Q: What are the two chains here? The target is an M48 family metallopeptidase from Archaea, possibly just one domain of it.
Target sequence: MSPELKVGPDHHYHLEFRKVKEPAVEFEPGQMTIILPKGDNPDEVVRVHSEWISHIHANVQAALRAASTRKMSGRTQPEFRNLVWKLAEECAKELGVEFYKIHFKKTADKWASCGTDGNLNFNTLMRNLPEHLIQYVVYHEIAHRKEMNHGKVFQRIMKDKFPQKRQIDMELYVYWMIVNRVS
The binder is a 67-residue minibinder.
Starting binder sequence: MRVYELNVTITQGGKERTLRREVRSIEEQEEAIAEALRKAMKEDDPFEMKILLIFPATEEERRRRRR

Folding the sequences together gives this model.
């Protein structure tokens, strides 16, 4: 049997050989099992599918973390606005860009947006998010001052700052559902 | 391009339901998980999630199984 392989940061899995047609990974809370047909080479299967295996655990953990607590930050609107201004100035300095104005309004369909004129819009519902998610959203919009579309350059900018970008996007999606259900 | 099968099983309120999708990218995997979560989050009952990702067979694996 091959040595234990790490799937994503600090994760381990169990190998099981079963009477199945195709290899699979099964995730339950606190347990990850790679299931192989008898005779399959575990090293090859893991190598070929490593990206998919590493993402399954991270996605589930991000979703469950966001969903299980339903914890909302207790910020007032002035506290939220001050935090966003602070983060925007920090992000803009880091990225070497400028923005014009920040607007705050409740919108039905997005956390934030950036206009071509440098006007940033942040949804007032964001006051309910943990700070690390507010930082991510602010950075995302400031990054549009450097790269306007969501192509590979923009994605690289975001992944350089947030290596767990996909997990963060899942958290934001779960929080969107929570906030809109209560509000 | 490989096509994976993803089964997202939610157990909630004494019931079990499974969302089954063919996924071709990590993005499609994420979308399917999000869809299952959206449905579970509509209910107040706590839920448990189990995911099964079935890998496409390699040519060597298919040949071995035919013997």
């Amino acid at each position: 049997m091959s040595p234990e392989l790490k799937v994503g940061p600090d994760h381990h899995y169990h190998l099981e050989f079963r009477k199945v047609k195709e290899p699979a990974v099964e995730f339950e809370p606190g347990q990850m099992t790679i299931i192989l047909p008898k005779g399959d080479n575990p090293d090859e299967v893991v190598r070929v599918h490593s990206e998919w295996i590493s993402h399954i655990h991270a996605n589930v953990q991000a979703a469950l973390r966001a969903a299980s607590t339903r914890k909302m930050s207790g910020r007032t609107q002035p506290e939220f606005r001050n935090l966003v201004w602070k983060l925007a100035e920090e992000c803009a300095k880091e990225l070497g860009v400028e923005f014009y104005k920040i607007h705050f309004k409740k919108t039905a369909d997005k956390w934030a947006s950036c206009g071509t004129d440098g006007n940033l819009n942040f949804n007032t519902l964001m006051r309910n998010l943990p700070e690390h998610l507010i930082q991510y959203v602010v950075y995302h919009e400031i990054a549009h001052r450097k790269e306007m579309n969501h192509g590979k350059v923009f994605q690289r900018i975001m992944k350089d700052k947030f290596p767990q970008k996909r997990q963060i996007d899942m958290e934001l999606y779960v929080y969107w559902m929570i906030v809109n259900r209560v509000s | 391009m490989r096509v994976y099968e993803l089964n997202v099983t939610i157990t909630q309120g004494g019931k079990e339901r499974t969302l089954r999708r063919e996924v071709r990218s990590i993005e499609e995997q994420e979308e399917a998980i999000a869809e299952a979560l959206r449905k579970a989050m509509k209910e107040d009952d706590p839920f448990e999630m189990k995911i099964l990702l079935i890998f496409p067979a390699t040519e060597e694996e298919r040949r071995r199984r035919r013997r």

A: The binder sits on a target surface made mostly of helices. Target W52, H49, I56 and A63 lie along one of them, and Y173, M177 and I178 on another. Beside them runs a target strand, V25 to E28. Binder strand 3 (residues 50 to 54) pairs with that strand through backbone hydrogen bonds, binder helix 1 lies across the helices, and the loop at binder F55 reaches target P23, V25 and H49. All structures and binding outcomes discussed here are computed predictions, with no laboratory measurement behind them, so whether any of these designs really binds is unknown.

Q: First, Q29R, in binder helix 1. Rank it against the parent sequence: which is predicted to bind more strongly?

A: The parent sequence is predicted to bind more strongly, so it stays. There, binder Q29 rests against target W52 and I56. In the variant, R29 makes only slight contact with target W52, H55 and N59, the modelled pose shifts, and binder Y4 loses its hydrogen bond to target H49. A likely reason is that a longer, charged side chain is hard to accommodate beside W52 and I56.

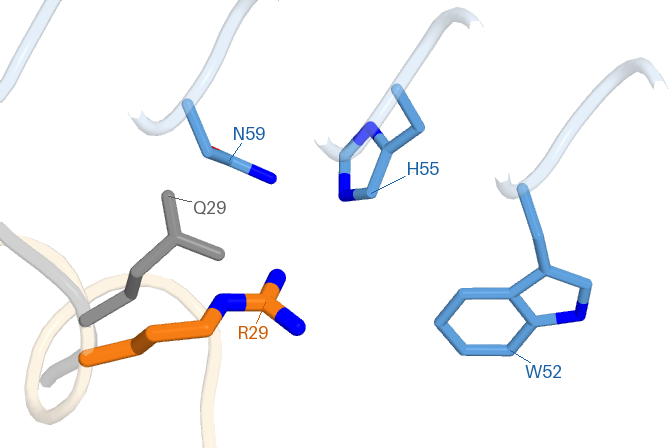
Q29R, with the old binder laid onto the new pose; the old side chain is gray, the new one orange, and target residues W52, H55 and N59 blue. Here and below, any dashes link polar atoms that lie close in one sampled model; the text follows the consensus of the predictions, so the two can differ.

Q: Next, four substitutions together: Y4W, R24N, E27R and L53K. Real talk, is this bad news for predicted binding?

A: Yes, predicted binding suffers, and the parent sequence stays. In it, binder Y4 hydrogen-bonds to target H49 and touches W52, E27 forms a salt bridge with target R166, and L53 sits among target V25, W52 and I56, while R24 does little. The variant has no reliably modelled pose, so its new contacts can't be read. E27R would put a positive charge near R166, and L53K a charge among nonpolar residues. Either could hurt, but the four aren't separated.

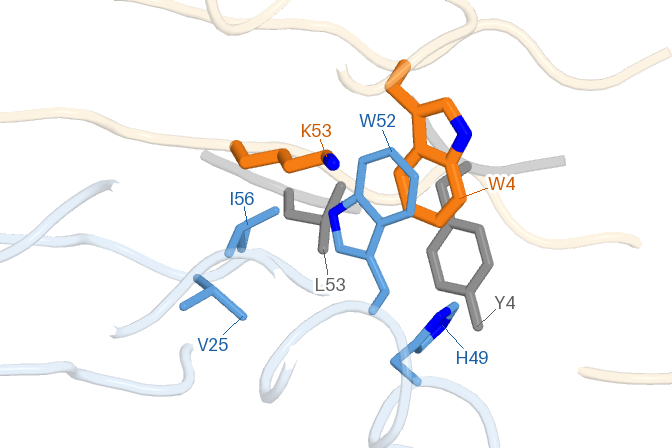
Y4W and L53K, with target residues V25, H49, W52 and I56.

Q: Another set of four: L37I, K42Y, I54Y and E61R. Is the variant a stronger or weaker binder than the parent sequence?

A: Neither; it is predicted to be about on par, and the parent sequence is kept. I37 still touches target A63 and adds I178. Y42, like K42, has only marginal contact. Position 54 moves from target E22 to A24. The clearest change is at binder 61, in helix 2: E61 sits near target E22 and D40, which are also negative, while R61 forms salt bridges with both. That looks favorable on paper, and the contacts don't explain why no gain is predicted.

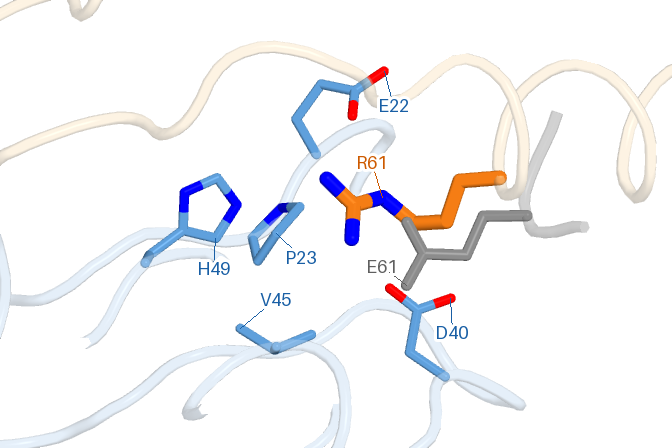
E61R, with target residues E22, P23, D40, V45 and H49.

Q: Now I51L alone, in binder strand 3. Which ranks higher for predicted binding, variant or parent?

A: Neither; they look equivalent in the predictions, and the parent sequence stays. Binder I51 pairs with target F27 through the backbone, and its side chain meets I56 and V60. L51 keeps all of that and also touches the F27 side chain. The two side chains are the same size and equally nonpolar, which probably explains the tie.

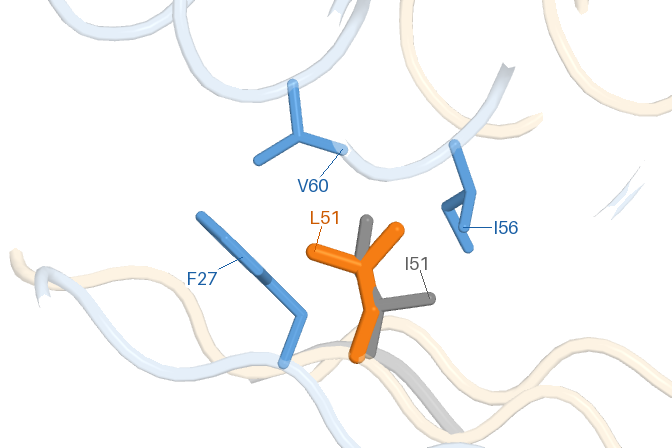
I51L, with target residues F27, I56 and V60.

Q: One position along the same strand, L52K. Is it bad news for predicted binding?

A: It's neutral news: predicted binding is about the same, and the parent sequence is kept. Binder L52 lies against target E26. K52 stays there, forms a salt bridge with E26 and also touches A24. Its neighbor K50 gives up its packing on E26 and forms a salt bridge with target E28. The new charge pairing may simply be offset by the lost nonpolar contact.

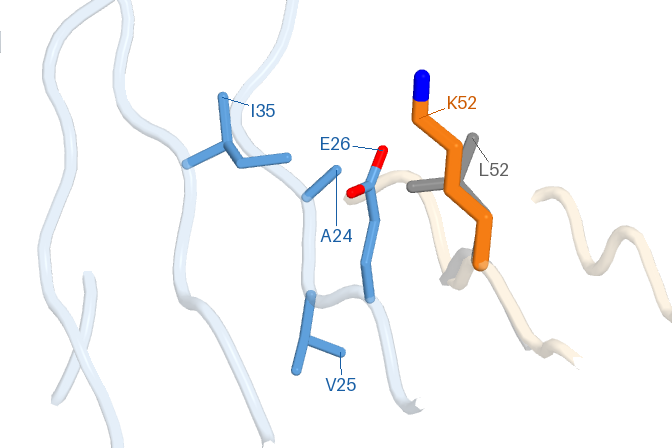
L52K, with target residues A24, V25, E26 and I35.

Q: Four more at once: D44A, F47N, K50S and F55Y. Is the variant stronger or weaker than the parent sequence?

A: Far weaker, by prediction, so the parent sequence stays. In it, D44 makes slight contact with target R70 and R181, F47 packs against A67, K50 lies along E26 and E28, and F55 fills a spot among P23, A24, V25, V45, H49 and I53. The variant's pose is not modelled with confidence. Losing the nonpolar F47 and the positive K50 may both matter, but the set can't be divided, and F55Y can't be judged alone.

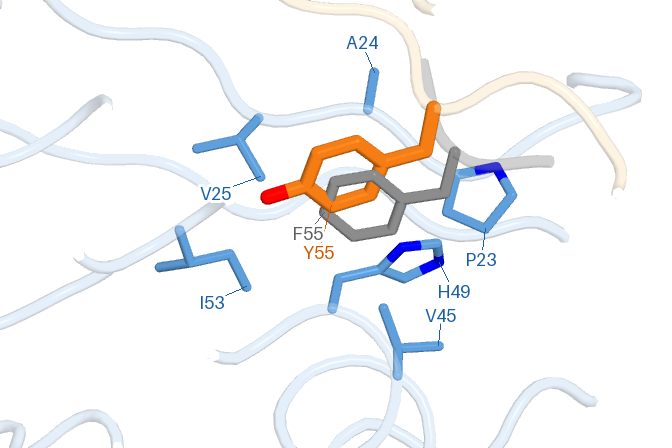
F55Y, with target residues P23, A24, V25, V45, H49 and I53.

Q: Back to helix 1 with Q29G. How does it rank against the parent sequence in predicted strength?

A: The variant is predicted to be stronger, and it becomes the parent sequence. G29 has no side chain and no steady target contact, so the touches on target W52 and I56 disappear. Elsewhere on the helix, binder A34 gains M177, L37 gains I178, and R38 hydrogen-bonds to the backbone of M177, while E30 and I33 lose M170. Perhaps removing the side chain lets the helix settle better against the target.

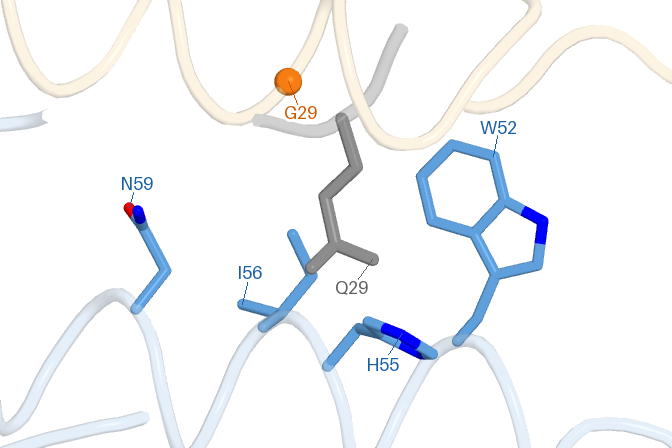
Q29G, with target residues W52, H55, I56 and N59.

Q: On the new parent, V23I, in binder strand 2. Good news or bad news for predicted binding?

A: Neutral news: the prediction is about level, and the parent sequence stays. Both V23 and I23 pack against target W52. Binder L53 loses its own contact with W52. The added bulk of I23 is still nonpolar, so it probably trades one greasy contact for another.

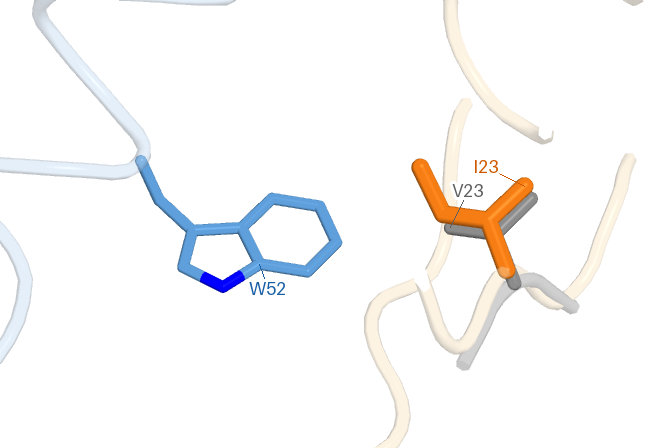
V23I, with target residue W52.

Q: A pair now: M41T at the end of helix 1 and F55Q in the loop. Stronger or weaker than the parent sequence?

A: Far weaker, in the predictions, and the parent sequence is kept. M41 packs on target M72, while T41 only grazes I178. F55 touches target P23, V25, V45, H49 and I53. Q55 keeps the backbone hydrogen bond to P23 and gains one to H49, but H49 is the only residue it still packs on. The likely cost is the loss of nonpolar contact, though the pair doesn't show which substitution matters more.

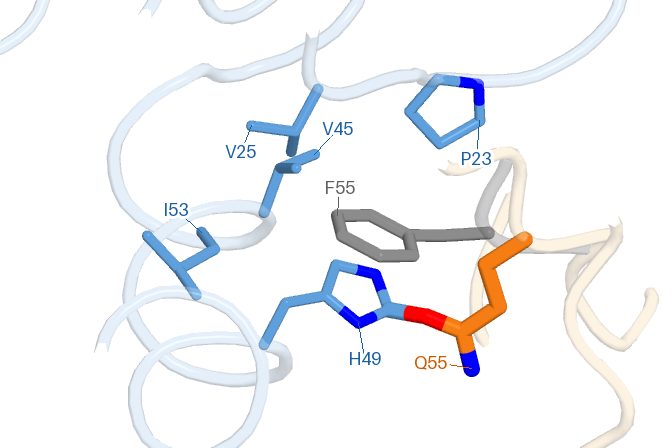
F55Q, with target residues P23, V25, V45, H49 and I53.

Q: Another pair: R2Y near the start of the chain and E30N in helix 1. Which is predicted to bind more strongly, variant or parent?

A: The parent sequence, so it stays. Locally the variant looks fine: Y2 keeps target H49 and adds V48, and N30 keeps N59 and Y173 and adds a hydrogen bond to N59. Away from both sites, binder R62 loses its salt bridge with target E22. That loss may contribute, but the contacts don't really account for the weaker prediction.

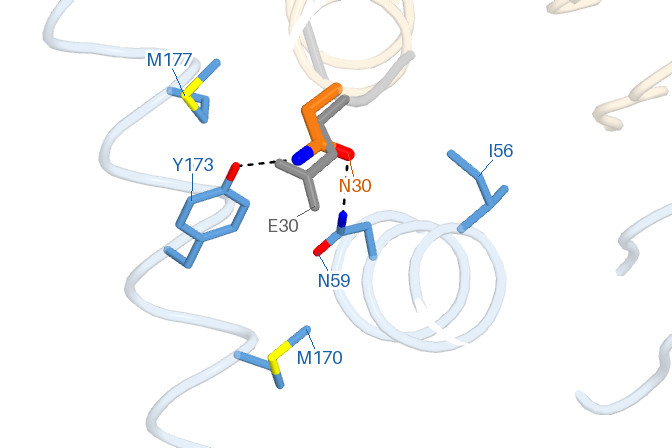
E30N, with target residues I56, N59, M170, Y173 and M177.

Q: Then I51V and F55L together. Is that bad news for predicted binding?

A: No, good news: predicted binding improves, and the pair is carried forward. V51 keeps the pairing with target F27 and the contact with V60. L55 keeps its backbone bond to P23 and its packing on P23, V25 and H49, but gives up V45 and I53. Binder P56 and T58 pick up H49 and V48, while R2 loses H49 and R62 its salt bridge with E22. Perhaps the smaller nonpolar side chains fit more easily, though credit can't be split between them.

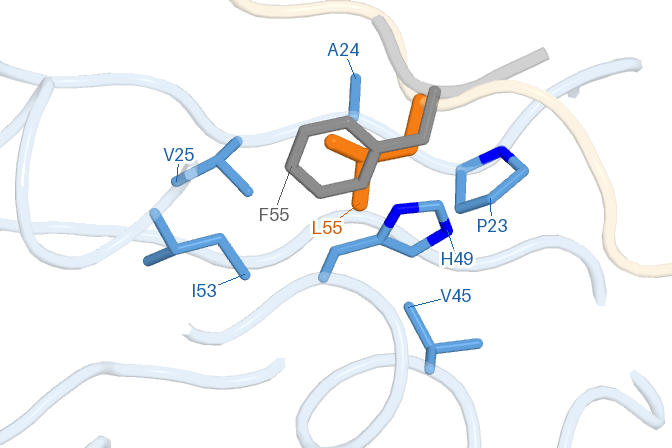
F55L, with target residues P23, A24, V25, V45, H49 and I53.

Q: I26L alone, in helix 1. Is the variant predicted to be stronger or weaker than the parent sequence?

A: Neither; it is about on par, and the parent sequence stays. I26 and L26 both pack on target E51, W52 and H55, as expected of two nonpolar side chains of equal size. Binder E30 also gains a hydrogen bond to H55, without a predicted benefit.

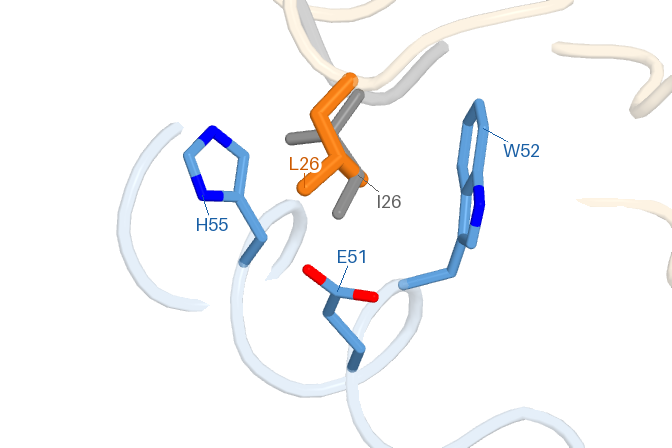
I26L, with target residues E51, W52 and H55.

Q: I26L again, now with E30Q, M41L and A57P. How does this rank against the parent sequence?

A: The variant is predicted to bind more strongly and becomes the parent. L26 and Q30 keep the contacts of the residues they replace: E51, W52 and H55 for one, N59 and Y173 for the other. L41 holds target R70 and I178 but drops A67, and P57 just grazes E22. Binder L6 and L53 gain I56, while M49 loses L64. Since I26L alone is neutral, the gain probably needs one or more of the other three, but which is unresolved.

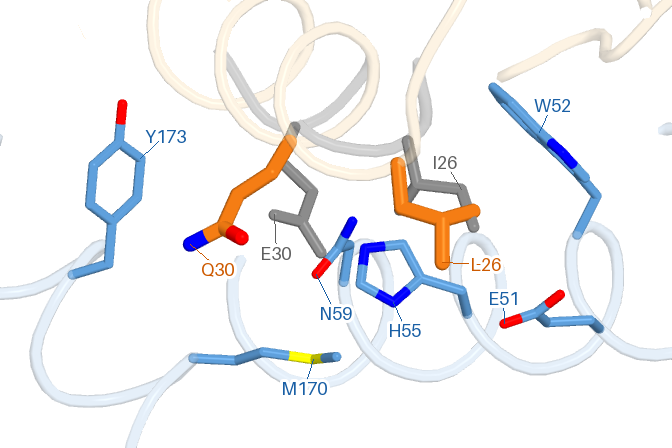
I26L and E30Q, with target residues E51, W52, H55, N59, M170 and Y173.

Q: In helix 2, E61A and R63A. Real talk, does predicted binding suffer?

A: No, it holds about level, and the parent sequence is kept. E61 sits near target D40, a like charge that A61 removes; R63 has no steady contact before or after. Binder T58 gains a hydrogen bond to target E44, and L41 loses I178. Relief at D40 may be too small to matter at this edge.

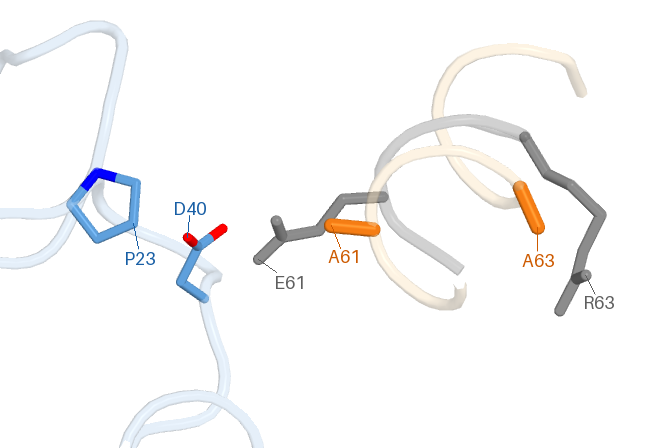
E61A and R63A, with target residues P23 and D40.

Q: Last, L26M with L53E. Stronger or weaker than the parent sequence?

A: Far weaker, by prediction, so the parent sequence stands. M26 keeps W52 and H55 but drops E51. E53 keeps its backbone pairing with V25 and its touch on W52 and I56, but loses F27. A negative charge among those nonpolar residues is the likelier problem, though L26M is not tested alone.

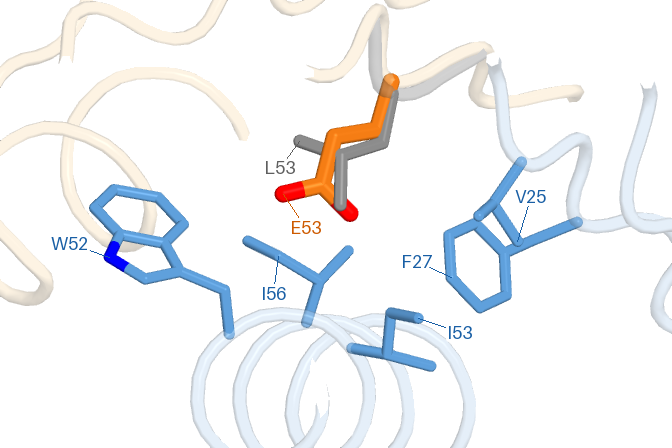
L53E, with target residues V25, F27, W52, I53 and I56.

Q: So which design is best overall?

A: The one carrying Q29G, I51V, F55L, I26L, E30Q, M41L and A57P. It is predicted to bind far more strongly than the starting sequence, with a confidently modelled interface.
Final binder sequence: MRVYELNVTITQGGKERTLRREVRSLEEGQEAIAEALRKALKEDDPFEMKVLLILPPTEEERRRRRR

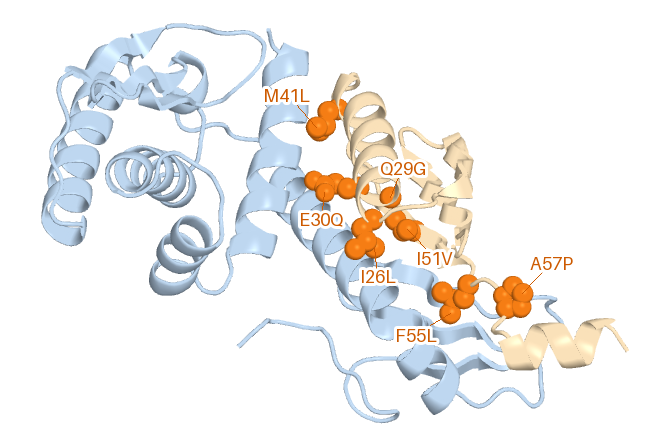
The whole final complex, with the target pale blue, the binder pale orange, and the side chains that differ from the start shown as orange spheres.

Q: What does this target want from a binder?

A: The predictions favor a nonpolar core. Binder L53 should stay nonpolar against target V25, F27, W52 and I56: both variants with a charge there are predicted weaker, though each carries other substitutions. Position 51 accepts I, L or V beside F27 and V60, and position 26 accepts I or L beside W52. At 55, a nonpolar F or L looks safer near P23, V25 and H49 than Q or Y, although every test there is a combination. L at 41 appears in a favored set, and T in a poor one.

Position 29 has the clearest single-substitution evidence: G is favored over Q, and R is disfavored. Y4, with its hydrogen bond to target H49, is worth keeping, though its one replacement comes in a mixed set. Near target E26 and E28, K50 offers fitting positive charge, and 52 tolerates L or K. Position 61 tolerates E, R or A in the sets tried, so charge repair there promises little. Above all, avoid placing charge in the nonpolar center, and don't count on one new hydrogen bond or salt bridge to improve predicted binding.